The target is toxin YoeB.

Target sequence: MRLVFSENAWDDYLYWQKTDKKMLTRINALIKEIQRTPFSGTGKPEPLKFALSGYWSRRIDREHRIVYKVVDNDLLIAQLRYHY

Starting binder sequence: GLTKKKIKKFLVDFLMNIISREMAEDFVDELAENYDDEDLKNPERLEELAKKSFGNFEWIFQLLRDAGDKEALREAIRWRDRFIEMVKSN

Folding the sequences together gives this model.
């Protein structure tokens, strides 16, 4: 699956790259897992509803989640970070 | 007055438009886990929770904006405005 980041998700990825190498390693492993098994696996994958139907969420850790959508052969990453 | 229970119910009701009840409760429990009712009487702590809540939901607004669903985006904005009013009136 090709990997596509939204602007927000890319900013989140760069944030983790600058601030927390362990989190980035965890995120990279989770993305690889999602590319193989997008709808089942680690982090309690759940579908979003209504206006966001087609998107999914998984836990990265206790605080942070990955939000993504599969479109054709693309994995669209929408978010990788709780924002405060 | 404004309580942790009231805030959590409001946020869960909002999120249930987007995700399952179980997932919404997990999100909200994590957002509010370090706050109690006494914290919410402190304006700084209440503002911190308010920023944390809708800051964490910014991706919802962005996805709705990108999808072009103006009605869903307006509804999400109404929820945010109601939350702000609820916090201010405490």

All structures here, and all calls on whether binding rises, falls or holds, are computed rather than measured.

## Step 1: I18F

I18F, in the binder's helix 1, is predicted to strongly favor binding. The starting design cannot be placed reliably on YoeB, whereas Phe18 rests against target Leu52 and forms a backbone-to-backbone hydrogen bond with target Lys49. The larger hydrophobic side chain probably helps anchor the binder. This variant becomes the parent.

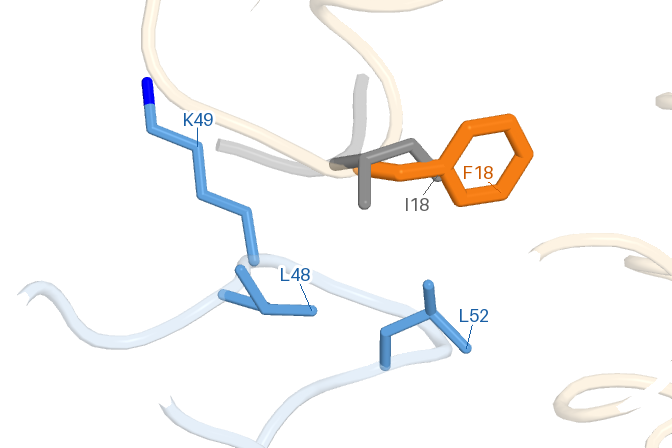
I18F, with the old side chain gray, the new one orange, and target Leu48, Lys49 and Leu52 blue. Here and below, any dashes link polar atoms that lie close in one sampled model; the description keeps to bonds found in a majority of the models.

## Step 2: D66L

With D66L in helix 5, the modelled association seems to deteriorate. Neither side chain contacts the target consistently, so nothing local explains this, although binder Asn56 loses its packing and hydrogen bond with target Tyr84. The parent stays.

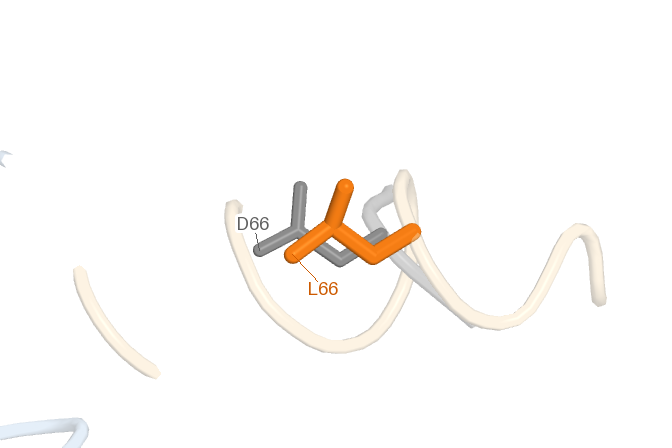
D66L, with no target residue near enough to show.

## Step 3: S20W and W59Q

The computed binding call for S20W with W59Q is a large loss, and the binder no longer docks convincingly. In the parent, loop residue Ser20 hydrogen-bonds to target Glu46, while Trp59 in helix 5 covers target Leu48, Val67 and Gln79. Losing either the hydroxyl or the aromatic surface could be responsible. Both mutations are dropped.

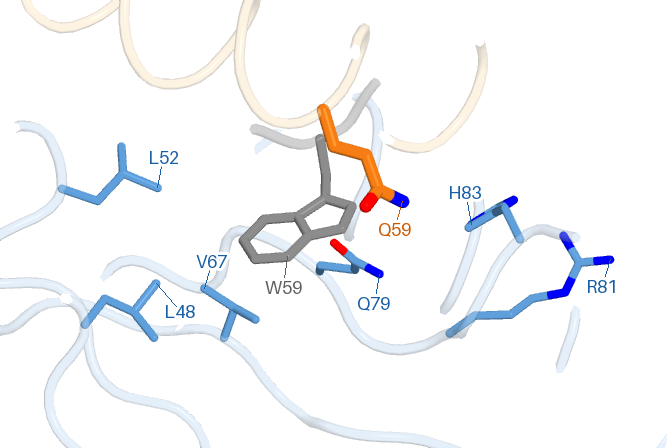
W59Q overlaid on the parent's pose, near target Leu48, Val67 and Gln79.

## Step 4: E30Q and A72L

E30Q in helix 2 and A72L in helix 6 are together predicted to disfavor binding. Binder Gln30 removes a negative charge beside target Glu63 and still meets target Tyr82, while binder Leu72 firms up a marginal contact with target Ala51. These changes look helpful and leave the result unexplained. Neither is kept.

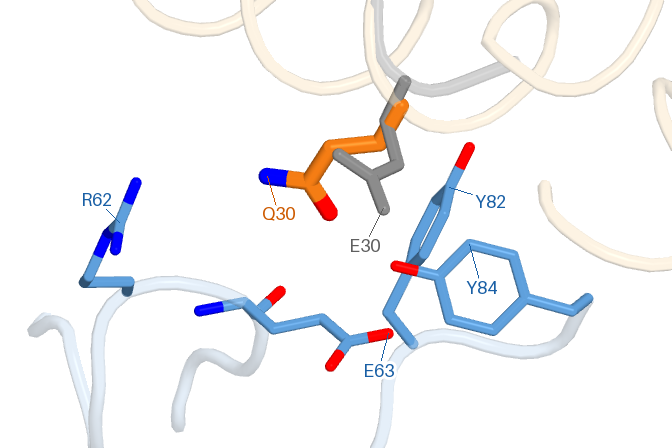
E30Q among target Arg62, Glu63, Tyr82 and Tyr84.

## Step 5: L63Y and L64F

With L63Y and L64F in helix 5, the predicted association deteriorates sharply, leaving no dependable binding mode. The parent's Leu63 sits against target Leu52 and Tyr55, and its Leu64 against target Ala51 and Leu52. The pair of rings may be too bulky for this patch, and the leucines stay.

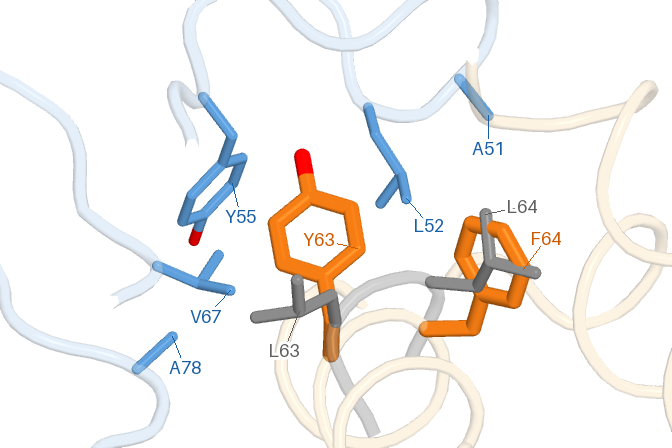
L63Y and L64F beside target Ala51, Leu52 and Tyr55.

## Step 6: F27I

The computed call for F27I in helix 2 is essentially no change. Binder Ile27 still lies against target Tyr82, but lacks the phenylalanine's backbone hydrogen bond to it and its contact with target Arg65. Binder Asn56 also lets go of target His83 and Tyr84. The ring appears dispensable, but the parent is unchanged.

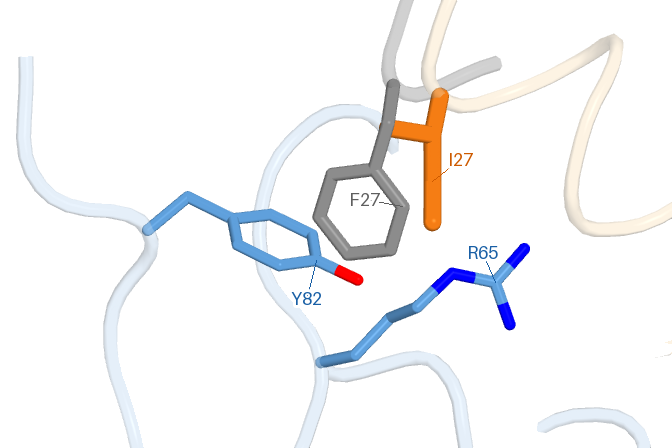
F27I next to target Arg65 and Tyr82.

## Step 7: E30V and N56M

E30V in helix 2 with N56M in helix 5 is predicted to favor binding by a wide margin. Binder Val30 removes the like charge near target Glu63 and leans on target Arg62. Binder Met56 gives up the asparagine's contacts with target His83 and Tyr84, but stays on Tyr82 and adds a backbone hydrogen bond there.

Elsewhere, binder Glu33 gains a salt bridge to target Arg62, and binder Trp59 a backbone hydrogen bond to target Gln79. Charge relief may not be the whole story, since the E30Q variant had it too. Both mutations enter the parent and share the credit.

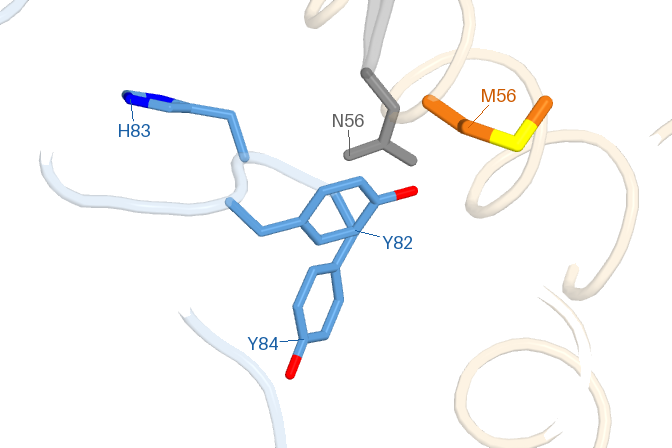
N56M alongside target Tyr82, His83 and Tyr84.

## Step 8: F18Q and M23Y

With F18Q and M23Y, the modelled association seems much weaker. Binder Gln18 keeps the backbone bond to target Lys49 but loses target Leu52. In helix 2, binder Tyr23 trades target Leu48 for Glu46 and Arg59. Each mutation thus gives up a leucine contact, suggesting that hydrophobic packing matters here. The pair is discarded.

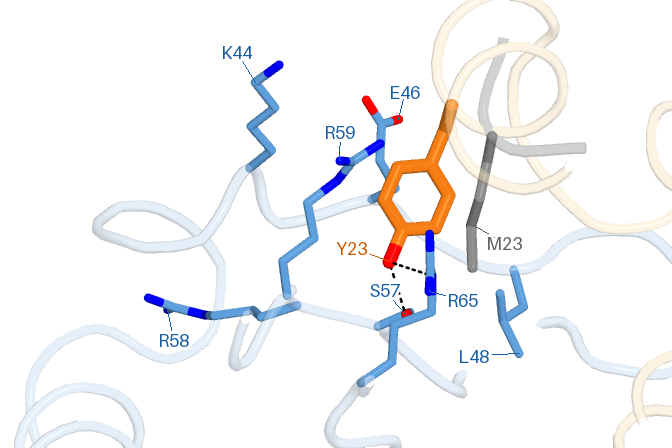
M23Y surrounded by target Glu46, Leu48, Ser57, Arg59 and Arg65.

## Step 9: D66L and D69A

The predicted call for D66L with D69A is a gain. This parent's Asp66 grazes target Ser6, Tyr55 and Ala78, and leucine settles properly against them. Binder loop position 69 only brushes target Ala51 either way. The contrast with step 2 may reflect position 66 now being within reach, or a contribution from D69A. Both carry forward.

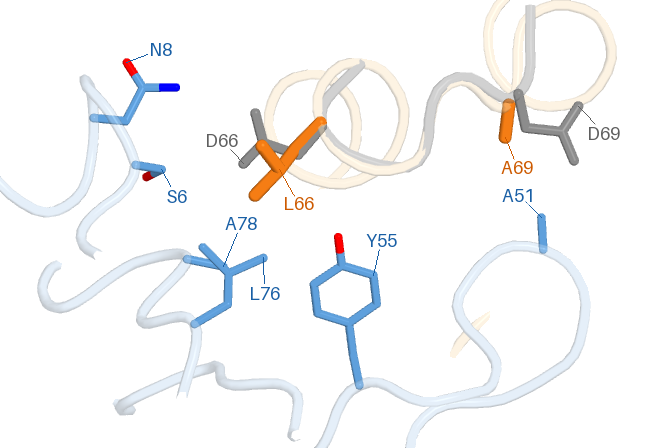
D66L and D69A near target Ser6, Ala51, Tyr55 and Ala78.

## Step 10: N17F and W59H

N17F in helix 1 with W59H is expected to have a roughly neutral influence on binding. Binder position 17 stays at the fringe of target Lys49 and Phe50. Binder His59 loses target Val67 but preserves the hydrogen bonds to Gln79 and the contact with Tyr82, so a smaller ring seems able to serve. The parent is retained.

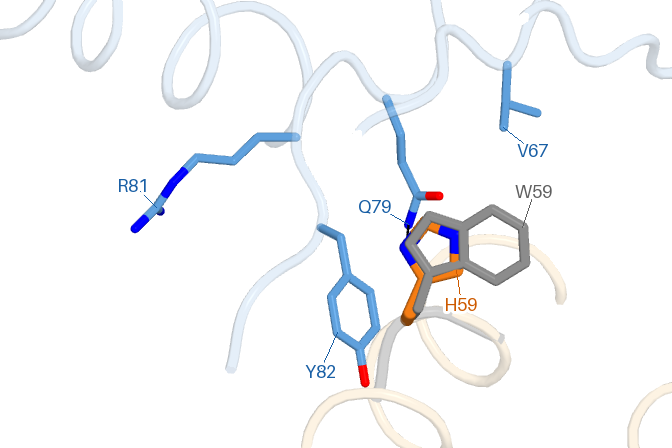
W59H with target Val67, Gln79, Arg81 and Tyr82.

## Step 11: F27D and L63H

With F27D and L63H, the computed association worsens greatly. Binder Asp27 exchanges packing against target Tyr82 for a salt bridge with Arg65, and binder His63 leaves target Leu52, Val67 and Gln79 for Asn8. The binder shifts, taking its Phe18 off target Leu52. Polar groups probably suit one or both sites poorly, and neither mutation is kept.

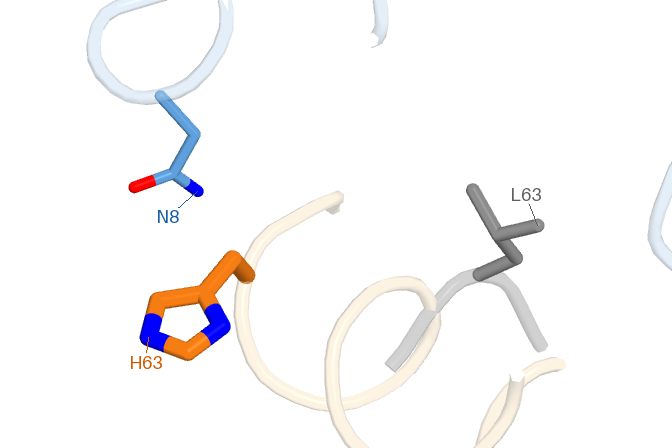
L63H near target Asn8, with the parent overlaid on the new pose.

## Step 12: I19M

The modelled call for I19M is about no change. Either side chain at this binder loop position only skims target Leu48 and Lys49. Binder Phe27 gains contact with target Arg65 while binder Trp59 loses its hydrogen bonds to target Gln79, changes that may offset each other. The parent keeps Ile19.

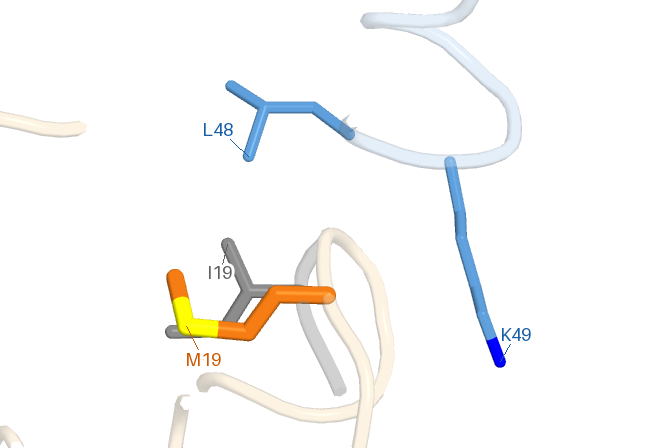
I19M beside target Leu48 and Lys49.

## Step 13: F27I and F54D

F27I with the loop mutation F54D is predicted to favor binding. Binder Ile27 keeps target Tyr82, adds a backbone hydrogen bond to it and reaches Arg65. Binder Asp54 lightly meets target His83 and Tyr84, where phenylalanine had no lasting contact, and binder Val30 moves from target Arg62 onto Glu63, Tyr82 and Tyr84. F27I alone was neutral earlier, so the gain may depend on F54D or on the newer parent. Both are adopted.

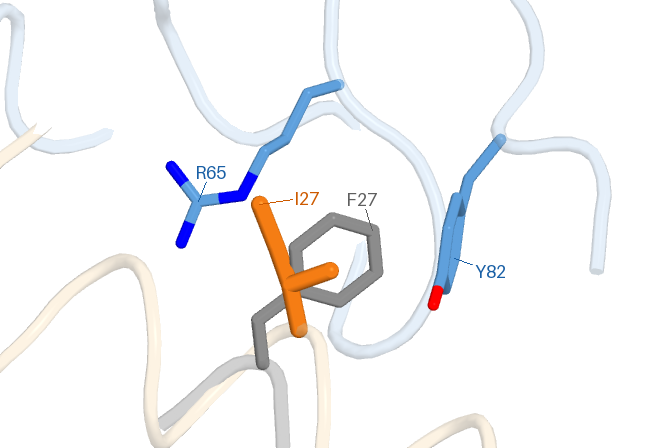
F27I against target Arg65 and Tyr82.

## Step 14: M23E

With M23E, the predicted association seems to hold. Binder Glu23 replaces methionine's packing with salt bridges to target Arg59 and Arg65. However, it lies near the like charge of target Glu46, and binder Asp26 loses its own bridge to Arg65. The trade looks even, and Met23 stays.

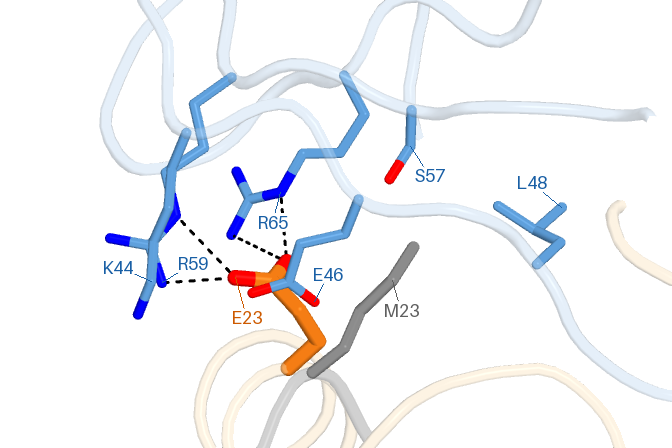
M23E among target Glu46, Arg59 and Arg65.

## Step 15: Y35H

The computed call for Y35H is no real change. Either ring at this binder loop position rests on target Tyr84, which probably explains the tolerance. The parent keeps its tyrosine.

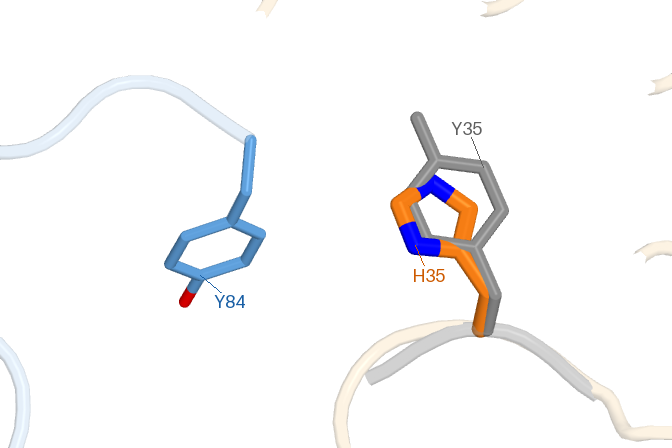
Y35H next to target Tyr84.

## Step 16: I19W and M56Y

I19W with M56Y is predicted to strongly disfavor binding. Neither new ring finds a stable contact, whereas the parent's Met56 lies against target Tyr82 and pairs backbones with His83. The binder moves, pulling its Met23 off target Leu48 and Ser57 and its Asp26 off target Arg59. Excess bulk at either site is a plausible cause. Both are dropped.

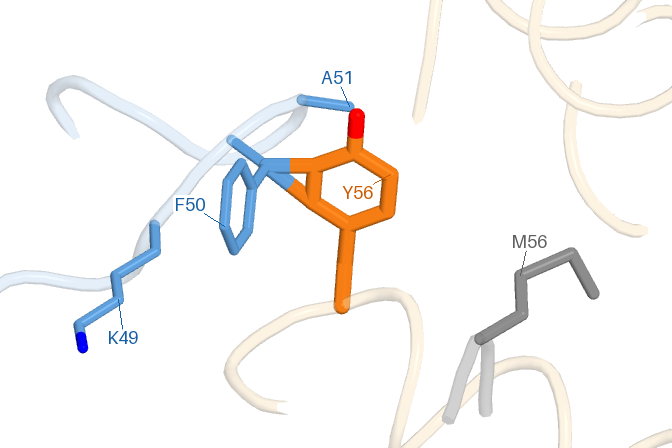
M56Y with target Lys49, Phe50 and Ala51, the parent overlaid on the new pose.

## Step 17: N17V and L64K

With N17V and L64K, the modelled association falls off steeply. Binder position 17 remains peripheral. Binder Lys64 still reaches target Leu52 but brings a charge to a hydrophobic patch, making it the likelier culprit, though it is not tested alone. Binder Val30 also loses target Tyr82 and Tyr84. The parent stands.

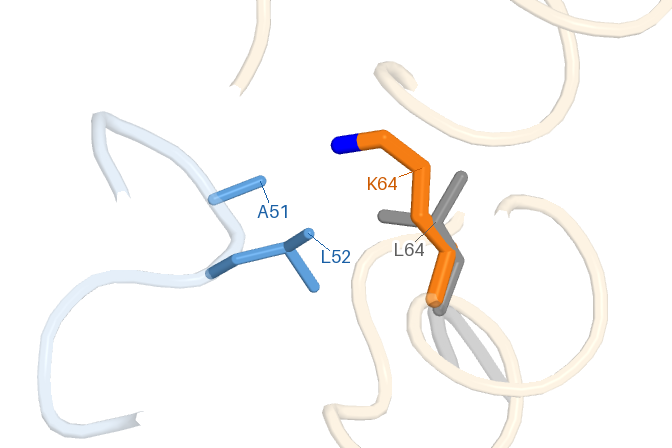
L64K beside target Ala51 and Leu52.

## What YoeB wants from a binder

The best design is the step 13 variant, carrying I18F, F27I, E30V, F54D, N56M, D66L and D69A. It is predicted to bind far better than the start, with a confidently modelled interface.

Final sequence: GLTKKKIKKFLVDFLMNFISREMAEDIVDVLAENYDDEDLKNPERLEELAKKSDGMFEWIFQLLRLAGAKEALREAIRWRDRFIEMVKSN

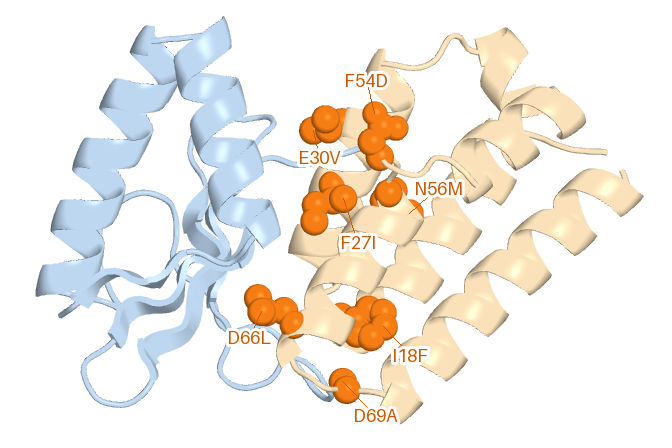
The final complex, with the target pale blue, the binder pale orange and side chains that differ from the start as orange spheres.

The predictions favor hydrophobic cover for target Leu52, supplied by binder Phe18, Leu63 and Leu64, with Leu66 extending to target Ser6 and Ala78. They also favor nonaromatic, hydrophobic side chains at binder positions 27, 30 and 56 around target Tyr82. Rings suit binder position 59, which hydrogen-bonds to target Gln79, and position 35, against target Tyr84; histidine appears tolerated at both.

Polar contacts complete the modelled interface. Binder Glu22 pairs with target Lys44, binder Asp26 with target Arg59 and Arg65, and binder Glu33 with target Arg62, while binder Ser20 hydrogen-bonds to target Glu46. Binder position 23 accepts methionine or glutamate.

The predictions argue against polar or charged replacements at binder positions 18, 27, 63 and 64, glutamine at 59, and bulky aromatics at 19, 20, 23, 56, 63 and 64. These warnings all come from paired mutations, so the blame at any single position remains uncertain.